The target was ubiquitin-related modifier 1 homolog from Meloidogyne.

Target sequence: MGTNKQILLEFSGGLEVIFDGKKECKIELSTTKLTIKGLLEWMEQNMLKNNERKDMLIQRNTVRPGVLVLVNQTDWEIIGGMNADLNDGDTVTFISTLHGG

Starting binder: GLKLPIDIENLTDEKLKKILNEQLSFLSERYRRIIFTIVMRLKKYYDEGHDTEVELDFPSGSYPKIPGSNGYSKVIIRVKMNGDHYEYVIDLR

Here is the predicted structure of the unmutated complex.
Amino acid sequence: MGTNKQILLEFSGGLEVIFDGKKECKIELSTTKLTIKGLLEWMEQNMLKNNERKDMLIQRNTVRPGVLVLVNQTDWEIIGGMNADLNDGDTVTFISTLHGG
Amino acid sequence: GLKLPIDIENLTDEKLKKILNEQLSFLSERYRRIIFTIVMRLKKYYDEGHDTEVELDFPSGSYPKIPGSNGYSKVIIRVKMNGDHYEYVIDLR
Repeated sequence: MGTNKQILLEFSGGLEVIFDGKKECKIELSTTKLTIKGLLEWMEQNMLKNNERKDMLIQRNTVRPGVLVLVNQTDWEIIGGMNADLNDGDTVTFISTLHGG
Repeated sequence: GLKLPIDIENLTDEKLKKILNEQLSFLSERYRRIIFTIVMRLKKYYDEGHDTEVELDFPSGSYPKIPGSNGYSKVIIRVKMNGDHYEYVIDLR
């Protein structure tokens, strides 16, 4: 039995620009174990492969500094950061910052 | 519009929950939880010794909804930390 995980991605703070203006996107991954690291690798390969501005989200195999990652509205660092486990039905929210003067 | 400075120095989980539930009750639970998470992360930085100032800013919408409603379209979490200024912008629906 293949284990599919449906993840709802949410984008804010200007990140929607690299996802065709979408503020949310539901994705499905066929895997028995999924971490934030695995999600980022999947997104880079499957959503951002030819995107010249992918570094607005992903830099050096992690999120760009200043991007918040929430799993079900909880800060990812509380639940393991890159190693945080994701379950079927989870919502992952990426919130970028904007620098002011 | 609504501007709500956060007393980050004296902030606790319970005080923030009270602010969200009493002064920002017009927000859905989802957005209150998002704001709670962000502000408590900023509180952690303050407690770790960072010079931290936080303000929630609900600008009047460019597209007002129903007259007399609190139909804000976004919240801006304005942060000053160690001399740097930045903001989180969250679209409300």

All structures and effects on binding were computed, not measured, and may be mistaken.

## Trial 1

The binder received Arg41→Glu in helix 2 and Tyr86→Met in strand 4. The starting design had no reliable pose from which to read contacts. The variant was inferior by the score. It could not be placed either, leaving the result unexplained.

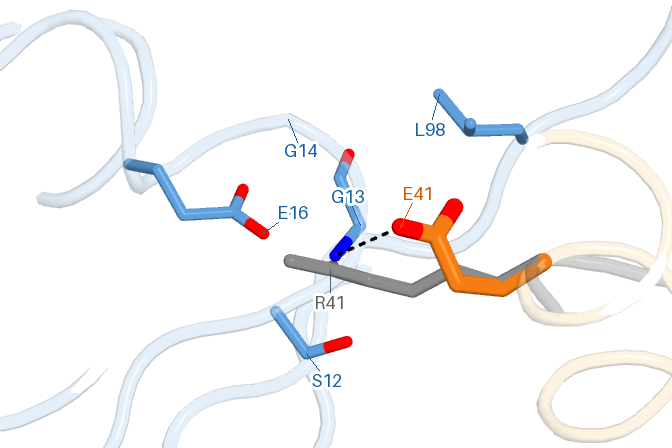
Arg41→Glu near target Ser12, Glu16 and Leu98, with the old binder laid onto the new pose (old side chain gray, new orange, target residues blue). The close-ups each come from a single predicted structure, whose polar contacts are dashed; only those that persist from model to model count as bonds in the text.

## Trial 2

Ile34→Leu in helix 2 and Glu87→Leu in strand 4 were also made on the starting design. The score was essentially unchanged, and neither was kept. A pose nevertheless emerged: Leu34 rested on target Leu70, while Leu87 packed against target Leu98 and shared a backbone hydrogen bond with it.

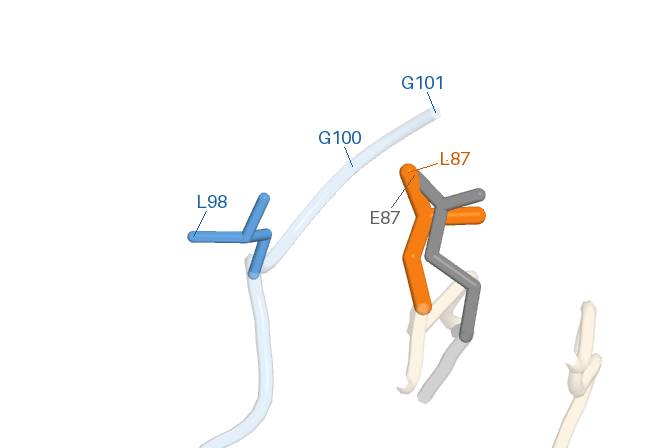
Glu87→Leu beside target Leu98, Gly100 and Gly101.

## Trial 3

The starting design next received Thr37→Ala in helix 2 and Glu87→Ser. Far superior by the score, this became the best design so far. Ala37 lay against target Leu70, and Ser87 bonded backbone to backbone with target Leu98. Smaller side chains may have let helix and strand settle together, though neither change was tested alone.

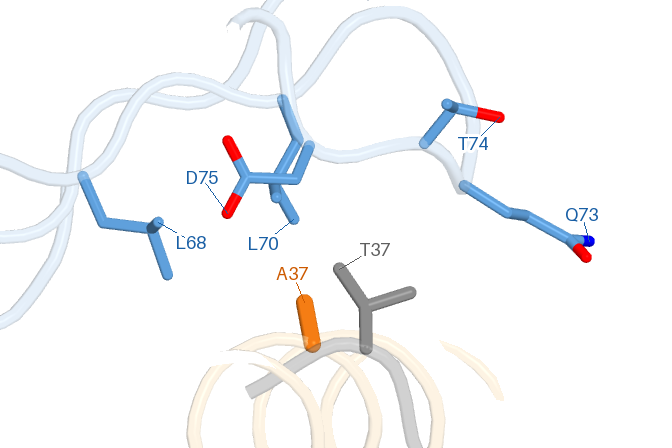
Thr37→Ala near target Leu68, Leu70 and Gln73.

## Trial 4

Arg33→Lys and Ile38→Val both altered helix 2. Arg33 had formed a salt bridge with target Glu10 and touched Gln73; Ile38 had contacted target Leu68 and Ile95. The pair was superior by the score and was carried forward. In a shifted pose, Lys33 retained target Gln73 and Val38 retained target Leu68, while binder Ile34 moved from target Thr93 and Ile95 to Leu70 and Gln73. The shorter side chains perhaps allowed the helix to reseat.

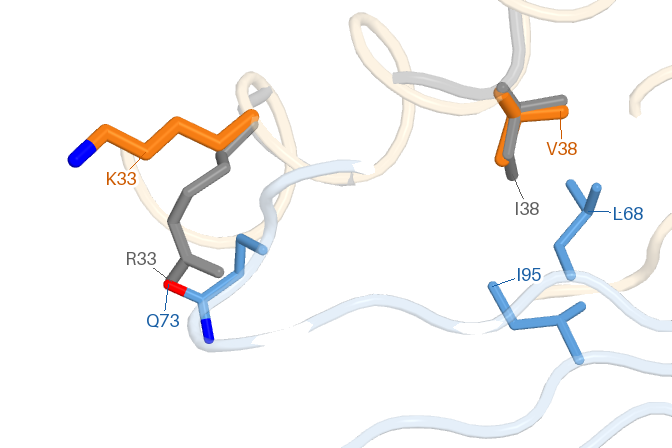
Arg33→Lys and Ile38→Val near target Leu68, Gln73 and Ile95, with the old binder laid onto the new pose.

## Trial 5

Arg41→Lys was combined with Lys44→Glu in helix 2. Arg41 had lain against target Leu68 and paired with Asp75, while Lys44 had grazed target Glu77. The score marked the variant as far inferior. Lys41 formed salt bridges with both target carboxylates, but Glu44 brought another negative charge close to them, suggesting repulsion.

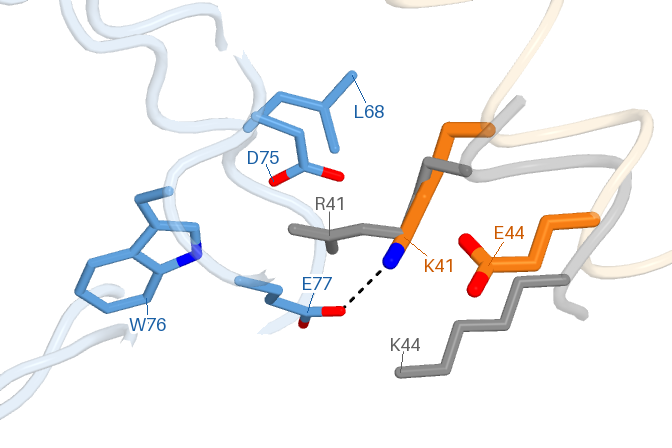
Arg41→Lys and Lys44→Glu beside target Leu68, Asp75 and Glu77.

## Trial 6

Ile34→Met accompanied Tyr88→Arg in strand 4. Ile34 had touched target Leu70 and Gln73. Tyr88 had nestled against target Leu68, Ile95, Ser96 and Thr97 and hydrogen-bonded to the Gly66 backbone. The result was far inferior by the score. No dependable pose remained, possibly because a charged side chain suited the ring's largely nonpolar site poorly.

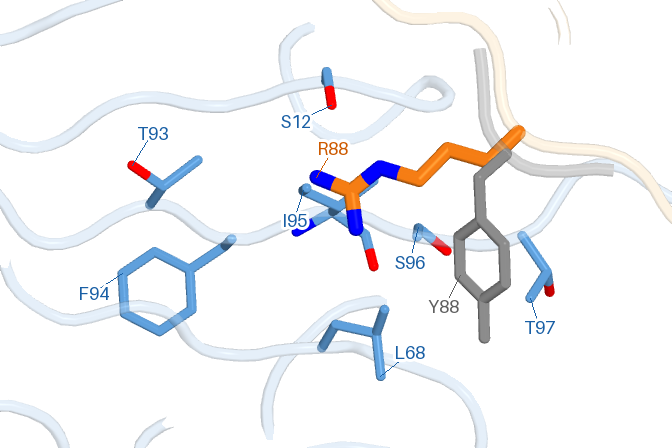
Tyr88→Arg, overlaid on the earlier pose, near target Leu68, Ile95 and Thr97.

## Trial 7

Arg41→Glu reversed the charge facing target Asp75, and His85→Tyr replaced a strand 4 residue that had brushed target His99 and Gly100. By the score, this was far inferior to the best design so far. Placement became uncertain, plausibly because Glu41 repelled the acidic patch.

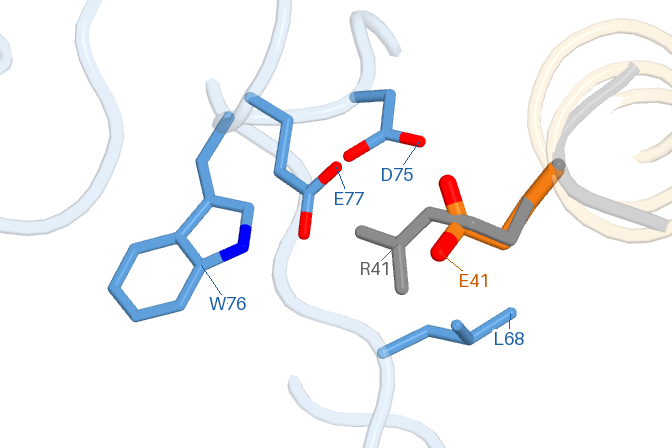
Arg41→Glu, overlaid on the earlier pose, near target Asp75 and Glu77.

## Trial 8

Arg30→Ser in helix 2 was paired with Tyr88→Leu. Arg30 had formed a salt bridge with target Glu10 and touched Gln73; Tyr88 had occupied the site around target Leu68 and Ile95. This variant scored as inferior. In a different pose, Ser30 kept only target Gln73 and Leu88 found no lasting partner. Either the lost salt bridge or the lost ring could have mattered.

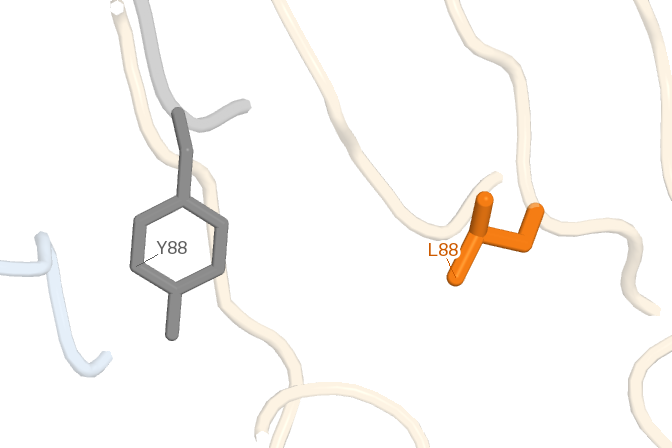
Tyr88→Leu, with the old binder laid onto the new pose and no target residue near enough to draw.

## Trial 9

Arg41→Val and Tyr88→Leu replaced two neighbors of target Leu68, which had also bonded to target Asp75 and Gly66, respectively. The combination proved far inferior by the score. Its pose was unresolved; neither hydrocarbon side chain could supply those polar bonds, which probably contributed.

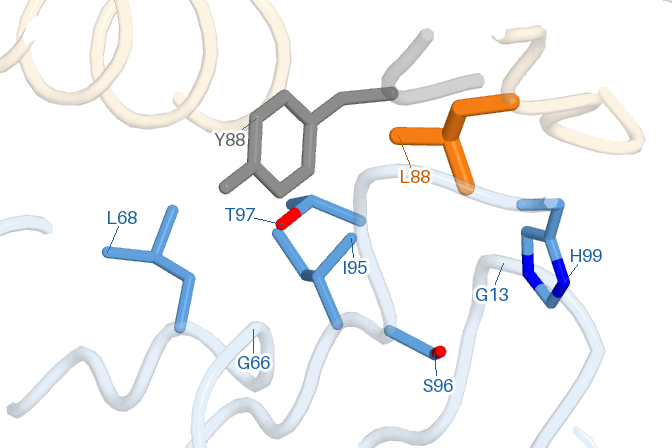
Tyr88→Leu among target Gly66, Leu68, Ile95 and Thr97.

## Trial 10

Arg41→Met removed the charge opposite target Asp75, and Val89→Ser altered a strand 4 residue resting on target Leu98. A far inferior score followed. The binder could not be placed reliably, perhaps because methionine offered length but no salt bridge.

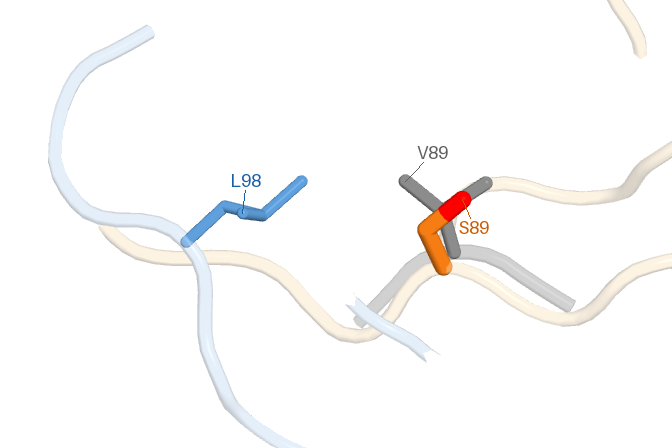
Val89→Ser beside target Leu98.

## Trial 11

Arg30→Tyr replaced the partner of target Glu10, and Tyr88→Asn replaced the ring lying on target Leu68 and Ile95. The design was far inferior by the score. No trustworthy pose emerged; asparagine was likely too short and polar to stand in for tyrosine.

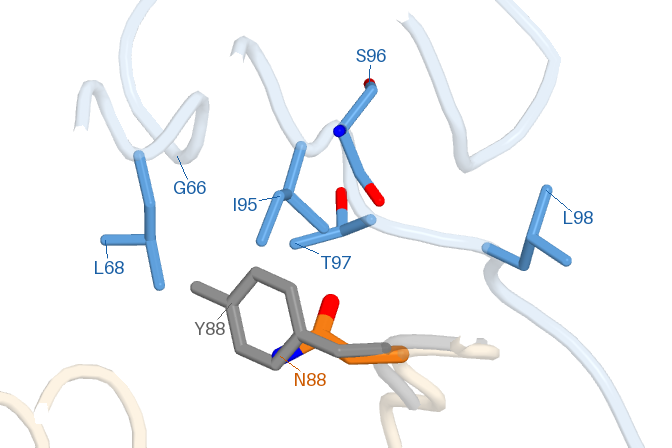
Tyr88→Asn, overlaid on the earlier pose, near target Gly66, Leu68 and Ile95.

## Trial 12

Arg30→Lys was made with Val89→Asn. Arg30 had engaged target Glu10 and Gln73, and Val89 had touched target Leu98. The score was superior, making this the best design so far. Both new residues preserved those contacts. Asn89 added a backbone-to-backbone hydrogen bond with target Gly13, and binder Ile90 reached target Ile95. A better-seated strand may explain the gain, although Lys30 could have shared in it.

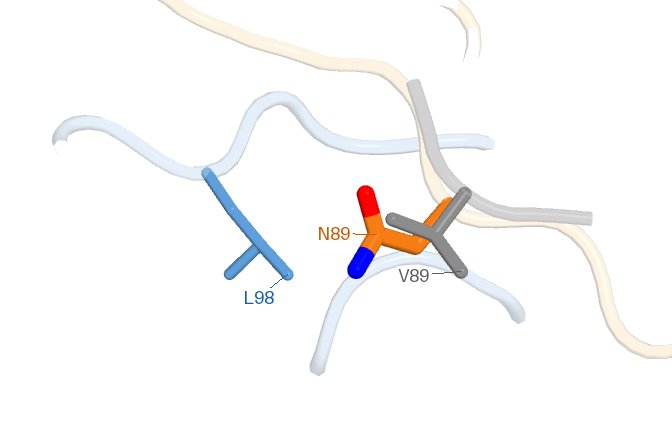
Val89→Asn beside target Leu98.

## Trial 13

The changes were Arg41→Leu and Lys44→His. By now Arg41 formed salt bridges with target Asp75 and Glu77, and Lys44 with the latter. This pair was far inferior by the score. Leu41 touched target Leu68 and Asp75, but His44 had no stable contact, and binder Lys30 lost target Glu10. Packing apparently could not replace charge pairing.

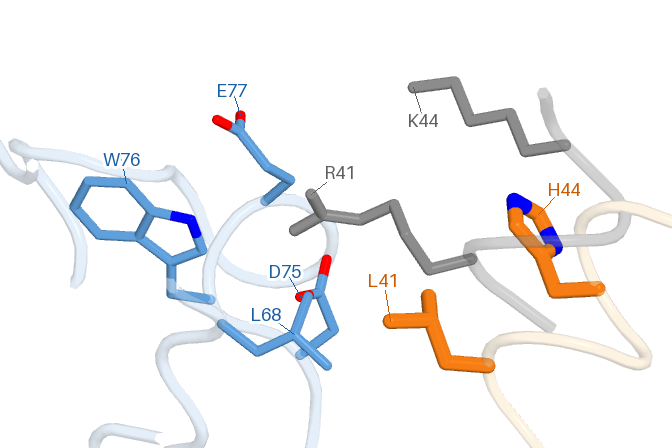
Arg41→Leu and Lys44→His near target Leu68, Asp75 and Glu77.

## Trial 14

Val38→Trp enlarged a side chain facing target Leu68, and Asp91→Glu lengthened the strand 4 salt-bridge partner of target Lys23. The variant scored as far inferior. Its pose was uncertain, possibly because tryptophan's bulk kept the helix from seating.

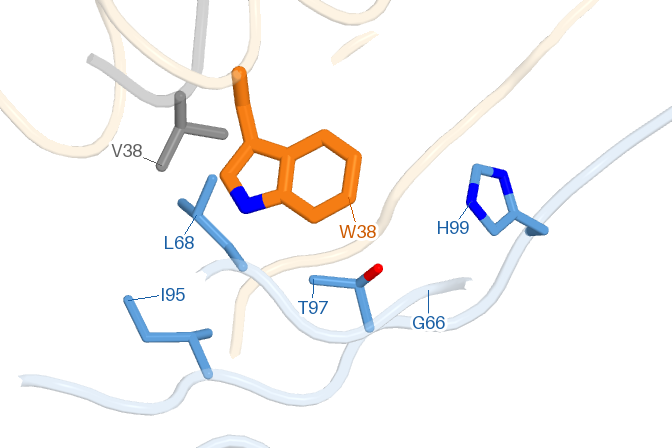
Val38→Trp near target Gly66, Leu68 and Ile95.

## Trial 15

Ile90→Leu in strand 4 accompanied Arg93→Asp in the terminal loop. Ile90 had contacted target Ile95; Arg93 had only skimmed target Lys23 and Glu24. The score was comparable, and the changes were not kept. Leu90 still met target Ile95, Asp93 had no regular partner, and binder Asn89 lost its bond to target Gly13. Both changed positions appeared fairly tolerant.

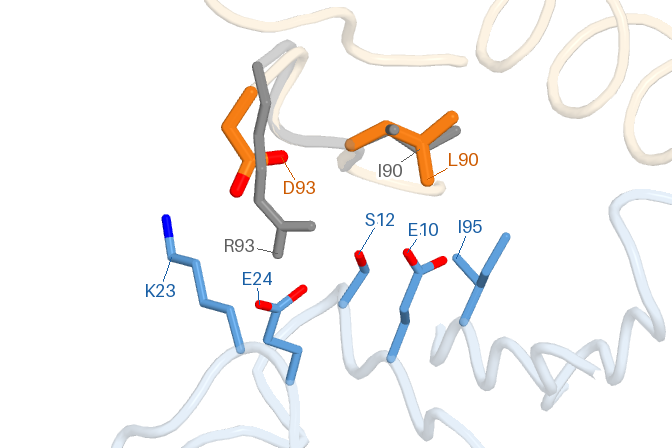
Ile90→Leu and Arg93→Asp near target Lys23, Glu24 and Ile95.

## Trial 16

Val38→Phe and Arg93→Tyr replaced residues that had rested on target Leu68 and lightly touched target Lys23 and Glu24, respectively. By the score, the result was far inferior. No pose could be assigned with confidence. As with tryptophan, crowding at position 38 was a plausible cause.

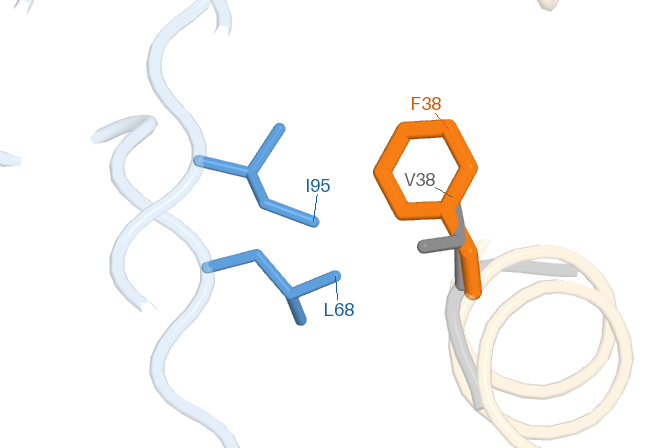
Val38→Phe beside target Leu68 and Ile95.

## Trial 17

Ala37→Ile enlarged a contact with target Leu70, and Arg41→His replaced the partner of target Asp75 and Glu77. The score was far inferior. Ile37 still touched target Leu70, but His41 kept only target Leu68. Binder Lys44 also lost its salt bridge, and Tyr88 its bond to target Gly66. Short, mostly neutral histidine probably suited the acidic patch poorly, and isoleucine may have added crowding.

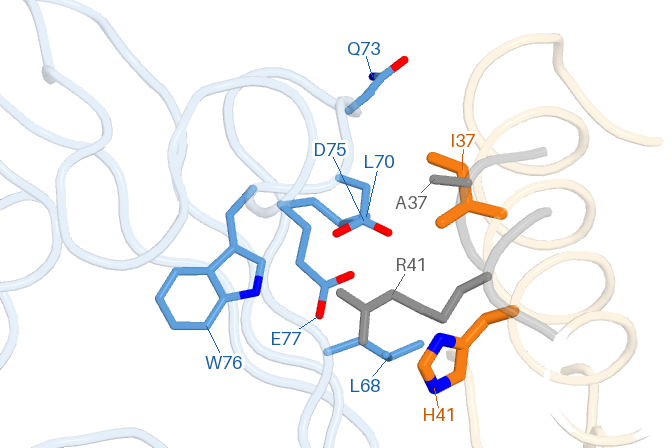
Ala37→Ile and Arg41→His near target Leu68, Leu70, Asp75 and Glu77.

## Trial 18

Ile34→Phe was combined with Asp91→Met. Ile34 had touched target Leu70 and Gln73, and Asp91 had paired with target Lys23. This design was far inferior by the score. Phe34 spread across target Leu70, Thr93 and Ile95, whereas Met91 scarcely reached target Lys23. The missing salt bridge, the bulkier ring or both may have been responsible.

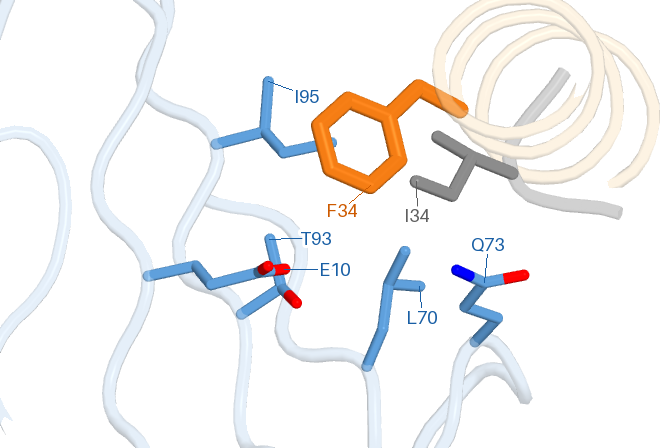
Ile34→Phe among target Leu70, Gln73, Thr93 and Ile95.

## Final design

The best design overall came from trial 12 and was far superior to the start by the score, with a confidently predicted interface. It carried Arg30→Lys, Arg33→Lys, Thr37→Ala, Ile38→Val, Glu87→Ser and Val89→Asn.

Final binder: GLKLPIDIENLTDEKLKKILNEQLSFLSEKYRKIIFAVVMRLKKYYDEGHDTEVELDFPSGSYPKIPGSNGYSKVIIRVKMNGDHYSYNIDLR

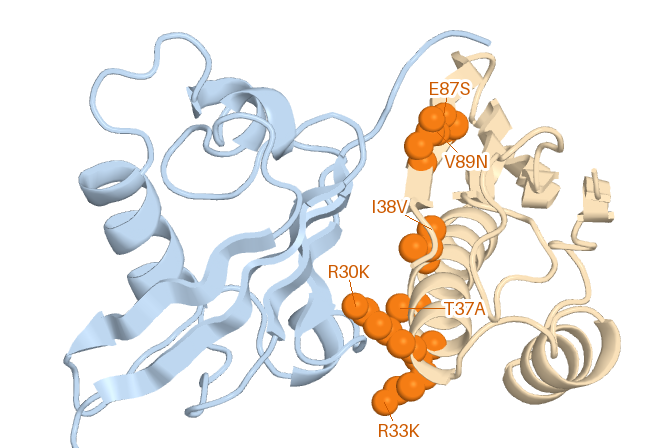
The final complex, with the target pale blue, the binder pale orange and side chains differing from the start as orange spheres.

Because changes came in pairs, preferences at single positions remained inferences. On binder helix 2, the predictions favored modest nonpolar side chains (Ile34, Ala37 and Val38) over target Leu68 and Leu70. Positive charges flanked them: Lys30 toward target Glu10, and Arg41 and Lys44 toward the target's Asp75 and Glu77 patch.

On binder strand 4, they favored Tyr88, which both covered target Leu68 and Ile95 and hydrogen-bonded to target Gly66. Ser87 and Asn89 supplied backbone bonds to target Leu98 and Gly13, isoleucine or leucine at 90 met target Ile95, and Asp91 paired with target Lys23.

The predictions disfavored replacing binder Arg41 or Tyr88, placing acidic residues at 41 or 44, and putting an aromatic ring at 38, with weaker evidence against added bulk at 34 and 37.